The target is the catalytic subunit of molybdopterin synthase.

Target sequence: MIRILVSDAPIDLGEEMRLAGDDGALATFTGTVRADDGVSELMLEHYPGATERALQALAEEATGRWSLSRATIVHRVGAMVPGDRIVFVAAGAAHRQAALDACAFLIDRLKTDAPFWKREQVGGQHRWVERRDSDDASAAKWQH

Starting binder sequence: SKEEILEKIVKLMEKYMKKAGVSDEEIEELLKNVKVAAKKIAGESMKVFKSLMKEQAEQLIKLYVKDEKLRDEFAEKLKKILEEYPNDN

Predicted complex (target, then binder):
């Protein structure tokens, strides 16, 4: 079962954990907005339809590769501050290692495969953020 | 103008998405959202606007166009569109 949600609502971890129920191993990841380098606000935008389809395709790839019973990607968009939950990923599989590897794969690949664009506020000034080389390297390790 | 750049990029994206067999409904949906995104960055300098539009257009086309030759053709034509409009501060 694949669950994809892109929303400006706060992520309800309790509900998402309940929905991710599994007959084996479940690996989860929760990302939060960091306060690195004086960032005071993050505005994240997506491409409705296109972003969700990219995440769906990614979850389908992971499901096929690790025989997942569950793949969940919930991504928050809109205005956020440090400490806000920005993403929740869950991967359910029969065995621990498959669940852990699939969860890591989803996290690494969503940074490069899903179309988002973001603006950070630092010292009252807005900056558009470009994709980093470290994100590309993290995603590339899963190509084989 | 930024509006002229946007119109040319949208037409180019439509052309290559059609070549890849993307439905008219999906094309219309994506290009509507590309226009919304462009309006949100229209206040940036021409240099920043062009950089963001290039990055976003190339990322989006990769979702729909899998043929590497078509992707390369798109990128080359996109570069030519952006070169027609100087960064002008």
């Amino acid at each position: 079962m694949i669950r994809i949600l892109v929303s400006d609502a706060p992520i309800d971890l309790g509900e998402e954990m309940r929905l991710a129920g599994d007959d084996g191993a479940l690996a989860t990841f929760t990302g939060t907005v960091r306060a690195d380098d004086g960032v005071s606000e993050l505005m994240l935008e997506h491409y409705p339809g296109a972003t969700e389809r990219a995440l769906q395709a990614l979850a389908e790839e992971a499901t096929g590769r690790w025989s997942l019973s569950r793949a969940t990607i919930v991504h928050r968009v809109g205005a956020m501050v440090p400490g806000d939950r920005i993403v929740f990923v869950a991967a359910g599989a029969a065995h621990r290692q498959a669940a852990l590897d699939a969860c890591a794969f989803l996290i690494d690949r969503l940074k490069t495969d899903a179309p988002f664009w973001k603006r950070e506020q630092v010292g009252g000034q807005h900056r558009w953020v470009e994709r980093r080389d470290s994100d590309d390297a993290s995603a590339a390790k899963w190509q084989h | 103008s930024k509006e002229e750049i946007l119109e040319k990029i949208v037409k180019l994206m439509e052309k290559y998405m059609k070549k890849a067999g993307v439905s008219d409904e999906e094309i219309e949906e994506l290009l509507k959202n590309v226009k919304v995104a462009a309006k949100k960055i229209a206040g940036e300098s021409m240099k920043v606007f062009k950089s963001l539009m290039k990055e976003q257009a190339e990322q989006l086309i990769k979702l729909y166009v899998k043929d590497e030759k078509l992707r390369d053709e798109f990128a080359e034509k996109l570069k030519k569109i952006l070169e027609e409009y100087p960064n002008d501060n």

Every structure and binding effect described here is computed, not measured.

Binder E26, on helix 2, forms a salt bridge with target R53. Does E26D damage binding relative to the template, the best design so far? It doesn't; predicted binding is stable, and the starting design remains the template. The shorter aspartate hardly reaches R53, but its retained charge and a second bridge from binder E29 may compensate.

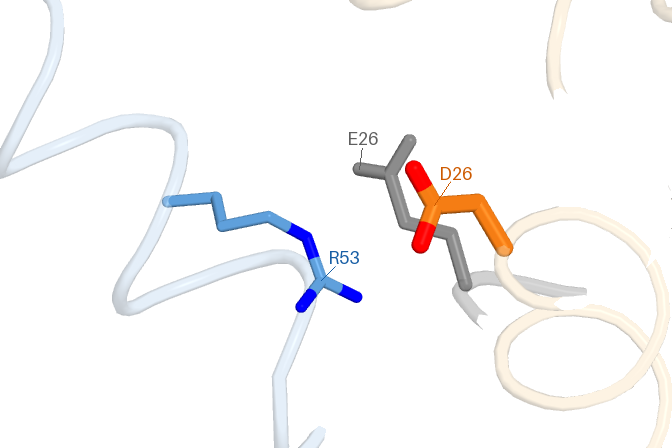
E26D beside target R53, with the old side chain in gray, the new one in orange and target residues in blue. In every panel, a dashed line is a polar contact in that particular model; some don't hold up in repeat predictions, and the text doesn't count them.

Binder Q56, on helix 3, lies against target Y47 and W117 and hydrogen-bonds to the tyrosine. Might the Q56L mutant be expected to bind more poorly? Yes, poorer binding is expected. Leucine still meets both rings but cannot make the hydrogen bond, a likely part of the cost. Nearby contacts also rearrange: binder L52 gains contact with target W117, while binder Q59 loses its bond to the backbone of target A114.

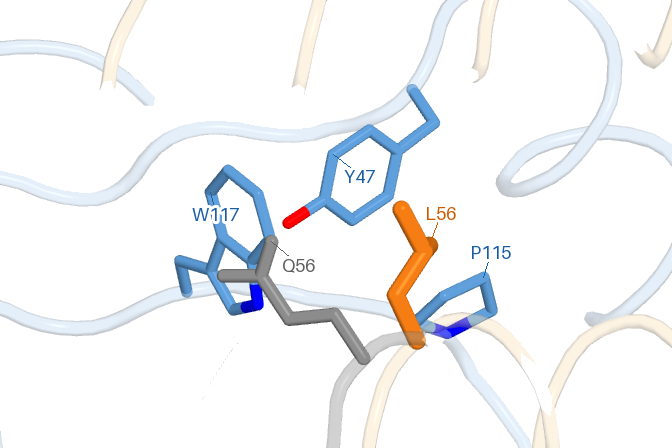
Q56L with target Y47, P115 and W117.

The next mutant pairs E26Q, at the bridge to target R53, with L60M, where the helix 3 leucine rests on target Y47 and P115. Would it outcompete the template? No, it is predicted to lose badly. No reliable bound arrangement emerges, so the lost charge and the more flexible methionine cannot be judged separately.

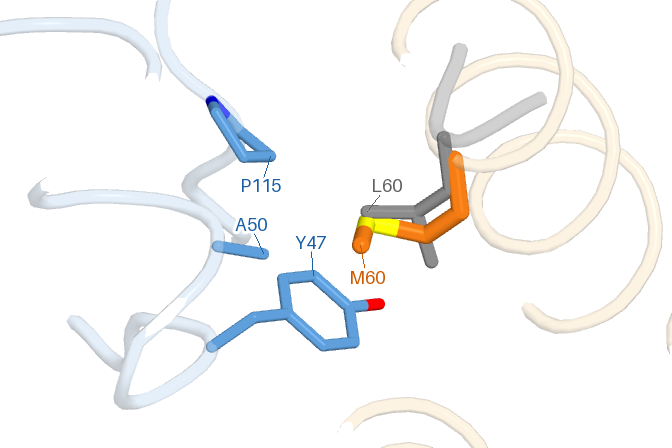
L60M with target Y47, A50 and P115.

E26Y and L60F put aromatic rings at those same positions, one facing target R53 and the other target Y47 and P115. Is binding better after these substitutions, or not? It is predicted to be far worse, and the binder's placement becomes uncertain. Lost charge, crowding at position 60, or both could be responsible.

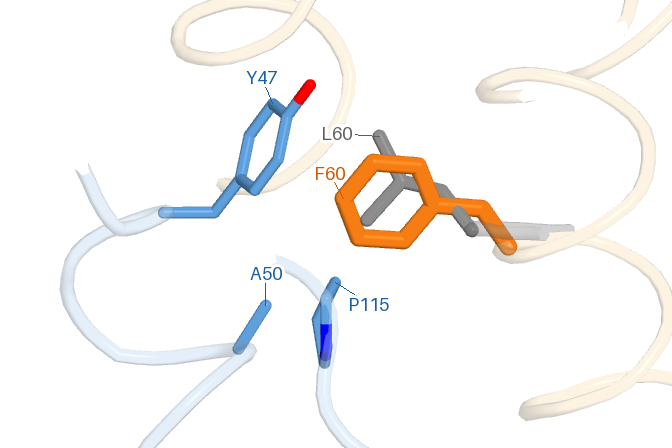
L60F with target Y47, A50 and P115.

L60V changes only the leucine that meets target Y47 and P115. Does it help, hurt, or make no difference? It hurts predicted binding severely, leaving no dependable model of the complex. Valine is hydrophobic too, but it is shorter and less suited to a helix, so it may fail to fill the space.

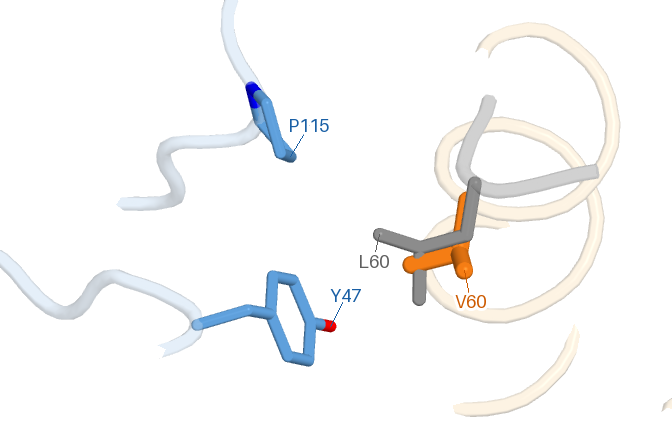
L60V with target Y47 and P115.

Binder N33, on helix 2, touches target P48 and hydrogen-bonds to its backbone, while binder E44, in a loop, lies against and hydrogen-bonds to target W128. Is it true that a mutant with N33L and E44F binds more poorly than the template? Yes, far more poorly in the prediction, which cannot place it with confidence. Neither new side chain can supply those hydrogen bonds, though which substitution matters more is unknown.

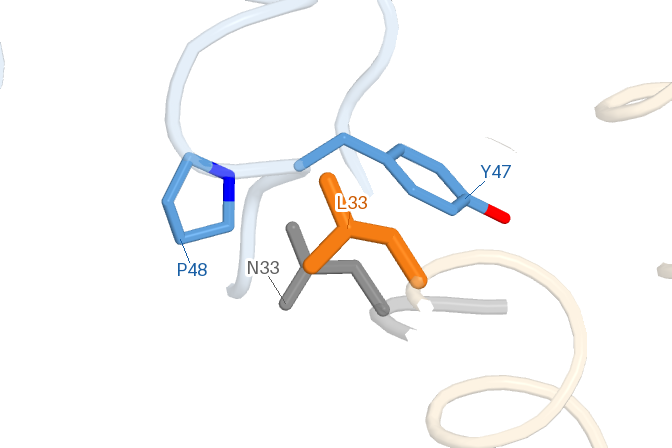
N33L with target Y47 and P48.

Binder Y64, on helix 3, only grazes target A50 and R53. Does Y64R damage binding? It does; predicted binding suffers greatly, and no convincing complex is found. A positive charge so near target R53 may be repelled, which would explain how a position with little contact can do so much harm.

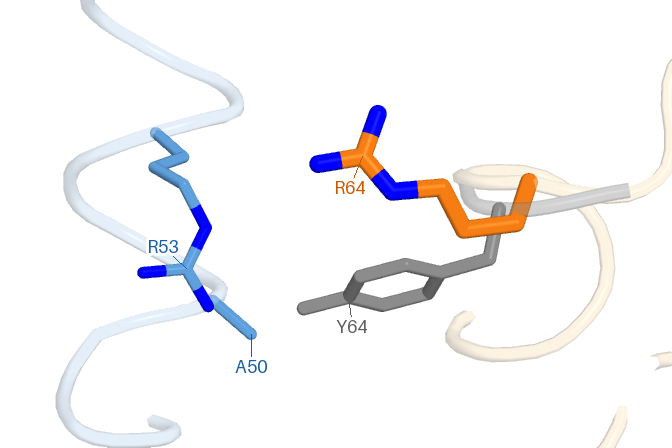
Y64R with target A50 and R53.

Binder I41, on helix 2, leans on target W128. Binder E55, on helix 3, hydrogen-bonds to the backbone of target R131 but sits near the like charge of target E130. Might I41L with E55D be expected to weaken binding? No; it should be similar, and the template stays. Leucine adds contact with target W117, while aspartate loses the hydrogen bond and keeps the unfavorable charge. The effects may cancel, or both may be small.

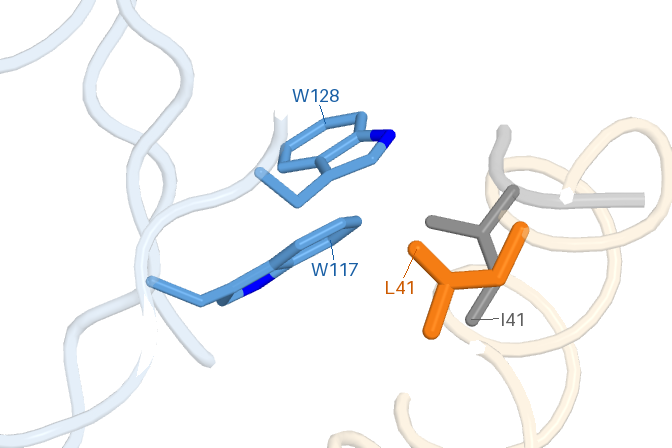
I41L with target W117 and W128.

Binder A37, on helix 2, tucks against target Y47 and W117. Would the A37D mutant outcompete the template? No, it is expected to lose by a wide margin, with no trustworthy bound position. Pressing a carboxylate against two aromatic rings probably strips away its water without offering a compensating charge, and room may be short as well.

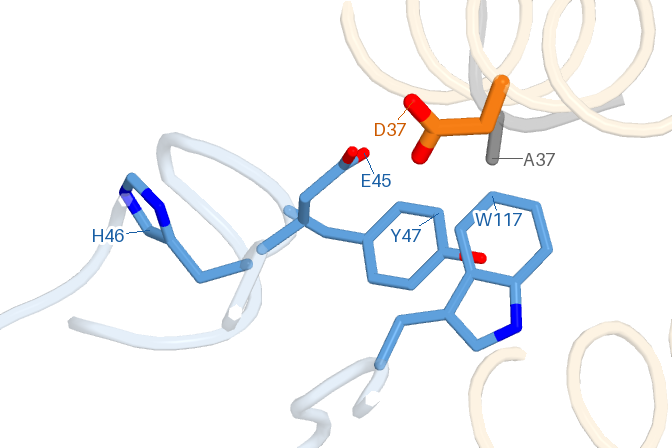
A37D with target E45, H46, Y47 and W117.

N33Q lengthens the amide that bonds to the backbone of target P48, and E55W replaces the glutamate beside target E130 and R131. Is binding better after this pair, or not? Far better, by prediction, and this mutant becomes the template. Binder Q33 keeps the backbone bond and lies against target Y47, while binder W55 spreads over target P115, F116 and R131.

The whole binder shifts, bringing its L63 onto target A50 and its Y64 onto target R53, while its E29 salt bridge and Q59 hydrogen bond disappear. Exchanging a repelled charge for a broad ring is a plausible source of the gain, but neither substitution is tested alone.

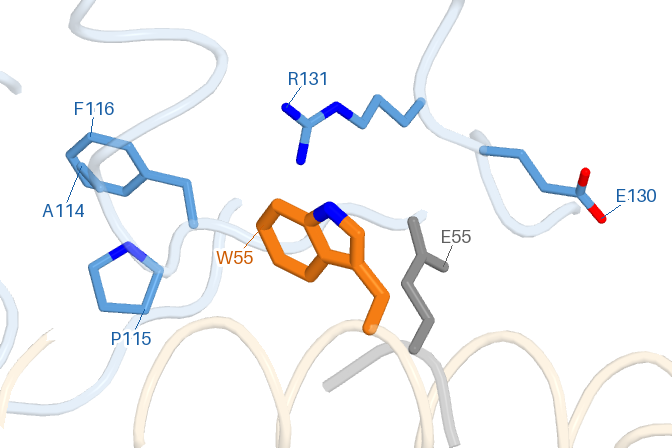
E55W with target A114, P115, F116, E130 and R131.

In the new template, binder Q56 still sits against target Y47 and W117. How would you rate Q56I: helpful, harmful, or neutral? Very harmful to predicted binding. Isoleucine touches both rings, but binder Q33 loses its bond to target P48 and binder V34 leaves target Y47, although binder E29 regains its bridge. As with leucine, a purely hydrophobic side chain seems a poor replacement for an amide able to bond with the tyrosine.

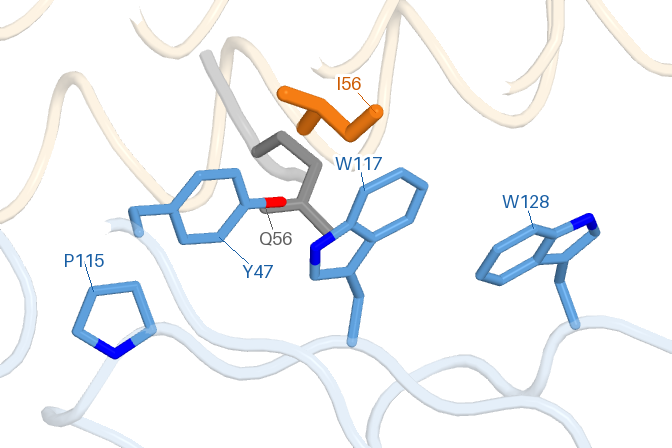
Q56I with target Y47, P115, W117 and W128.

Suppose a colleague expects L60W, which replaces the leucine on target Y47 and P115, to bind more poorly than the template. Does the prediction agree? Yes, the computed loss is large, and the binder has no well-defined placement. Tryptophan is probably too bulky. Since the smaller valine also fares badly, this site appears to select for shape as well as hydrophobicity.

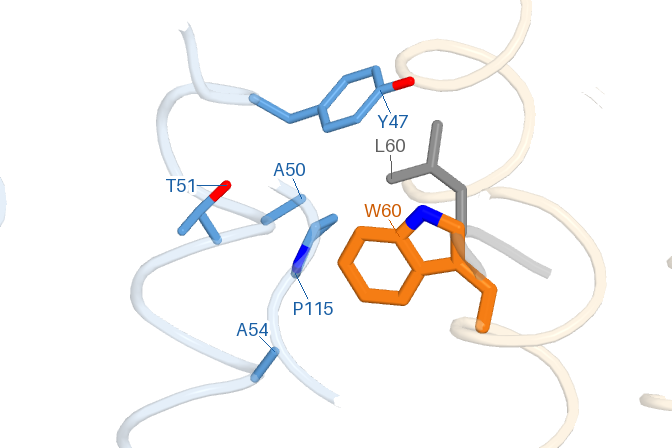
L60W with target Y47, A50, T51, A54 and P115.

Binder E26 still bridges to target R53. Does E26Q, now on its own, damage binding? It does; predicted binding suffers. Glutamine makes no lasting contact with the target. Aspartate is tolerated in the starting design, so negative charge seems to be what counts, perhaps more so now that binder E29 no longer shares the arginine.

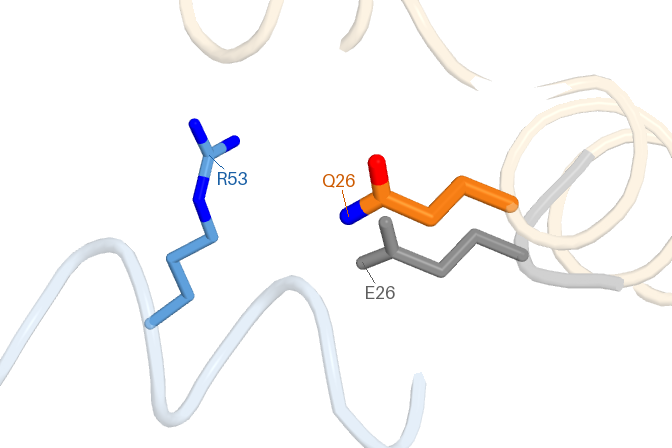
E26Q beside target R53.

Binder L63, on helix 3, contacts A50, R53 and A54 on a target helix. Might the L63I mutant be expected to bind more poorly? No; it should bind better, and L63I joins N33Q and E55W in the template. Isoleucine keeps those contacts and also reaches target P115. The two side chains are the same size, so different branching probably gives a closer fit between the target's helix and loop.

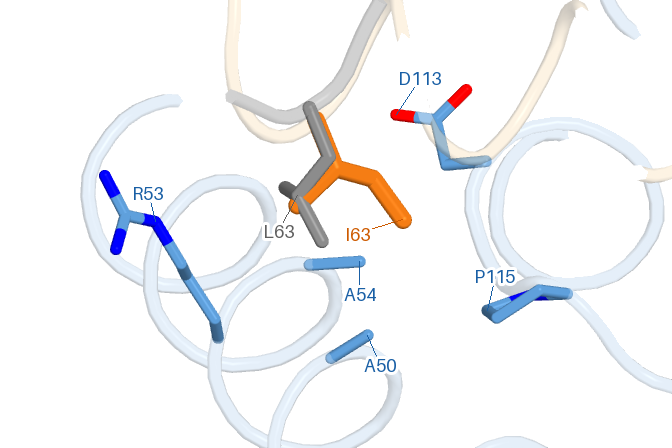
L63I with target A50, R53, A54, D113 and P115.

Binder E29, on helix 2, has no consistent partner on the target in this template. Would the E29D mutant outcompete the template? Plausibly not; they look evenly matched in the prediction, so E29 stays. Aspartate finds no partner either, and shortening an unengaged side chain while keeping its charge presumably changes little.

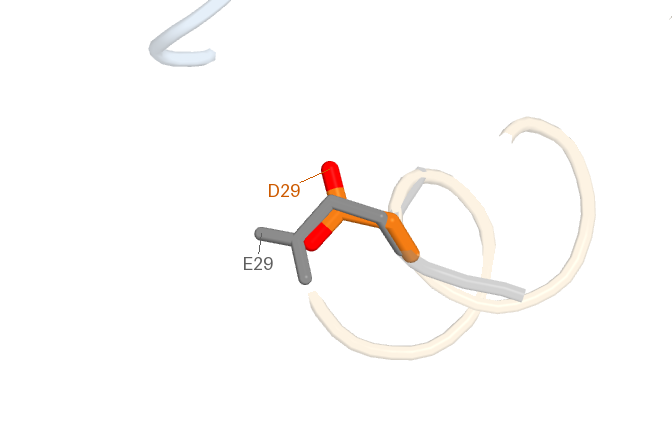
E29D, with no target residue near enough to be drawn.

In the binder's loop, E44 rests against target W128. Is binding better after E44L, or not? Not; it is predicted to be worse. Leucine touches the same tryptophan, so the contacts do not explain the loss. Glutamate may simply suit this loop better.

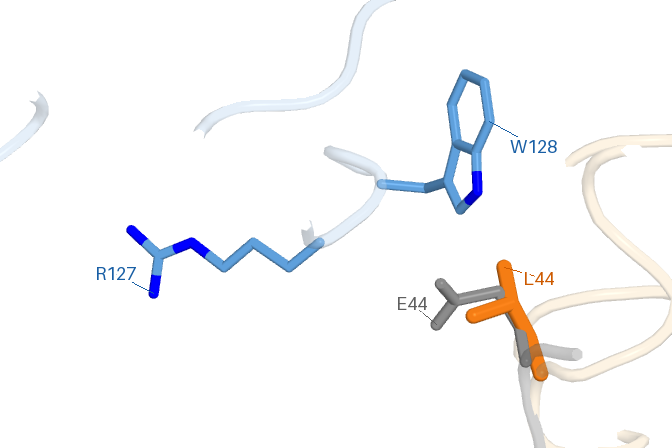
E44L with target R127 and W128.

Binder W55 covers target P115, F116 and R131, while its neighbor Q56 meets target Y47 and W117 and hydrogen-bonds to the tyrosine. Does W55Q with Q56Y help, hurt, or do neither? It hurts predicted binding greatly. Binder Q55 touches target R131 and bonds to its backbone but gives up P115 and F116, and binder Y56 retains only target W117. Both positions lose partners, so either could account for the decline.

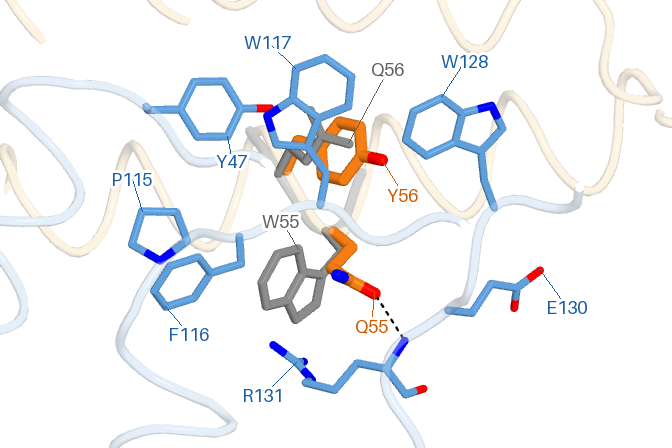
W55Q and Q56Y with target Y47, P115, F116, W117 and R131.

Binder V48, on helix 3, just brushes target W128 and E130. Is it true that the V48K mutant binds more poorly than the template? No, predicted binding is comparable, and V48 is kept. Lysine lies along both residues and hydrogen-bonds to the backbone of W128, and binder L52 also reaches target E130. The cost of immobilizing a flexible, well-hydrated side chain may offset these additions.

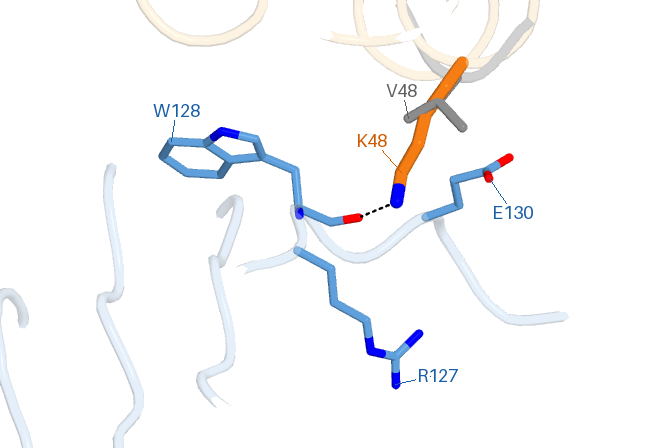
V48K with target R127, W128 and E130.

Binder D24, on helix 2, makes no sustained contact with the target. Does D24E damage binding? It doesn't; computed binding holds steady, and the template is unchanged. Glutamate also stays clear of the target and carries the same charge, which probably explains the indifference.

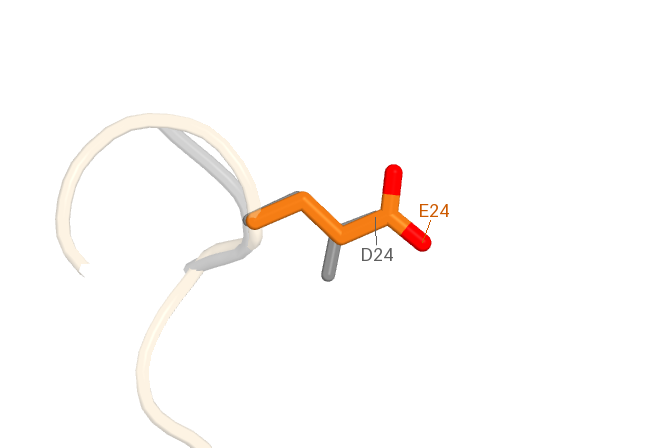
D24E, with no target residue close enough to show.

The best design overall carries N33Q, E55W and L63I. It is predicted to bind far better than the starting design, and its interface is modelled with confidence.

Final binder sequence: SKEEILEKIVKLMEKYMKKAGVSDEEIEELLKQVKVAAKKIAGESMKVFKSLMKWQAEQLIKIYVKDEKLRDEFAEKLKKILEEYPNDN

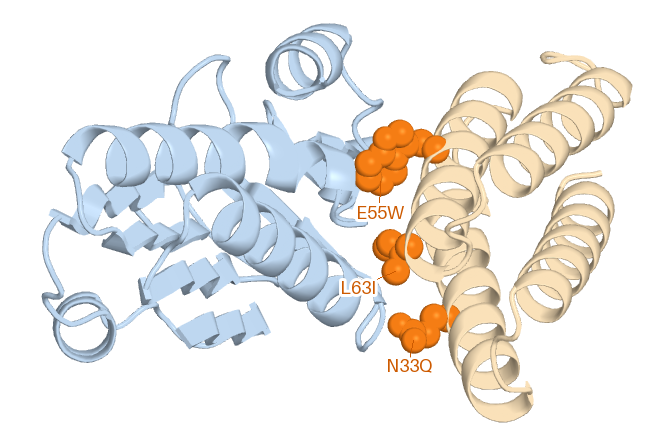
The whole final complex, with the target in pale blue, the binder in pale orange and the side chains that differ from the start as orange spheres.

The predictions favor a binder whose helices 2 and 3 fit closely over the rings of target Y47, P115, W117 and W128. On the binder, that means a small alanine at 37, leucine at 60 and isoleucine at 63, supported by hydrophobic V34, I41 and L52. They also favor the combination of tryptophan at 55, covering target P115, F116 and R131, with glutamine at 33, bonding to the backbone of target P48.

The favored polar residues on the binder are glutamine at 56, able to hydrogen-bond to target Y47, an acidic side chain at 26 facing target R53, and glutamate rather than leucine at 44. Binder K40 pairs with target E45 and binder S51 with target E130 in the model, although neither is tested by substitution.

The predictions argue against aspartate at binder position 37, arginine in place of Y64 beside target R53, aliphatic replacements for Q56, and either shrinking or enlarging L60. Conservative changes at binder positions 24 and 29 bring no predicted gain, and neither do the extra contacts of lysine at 48.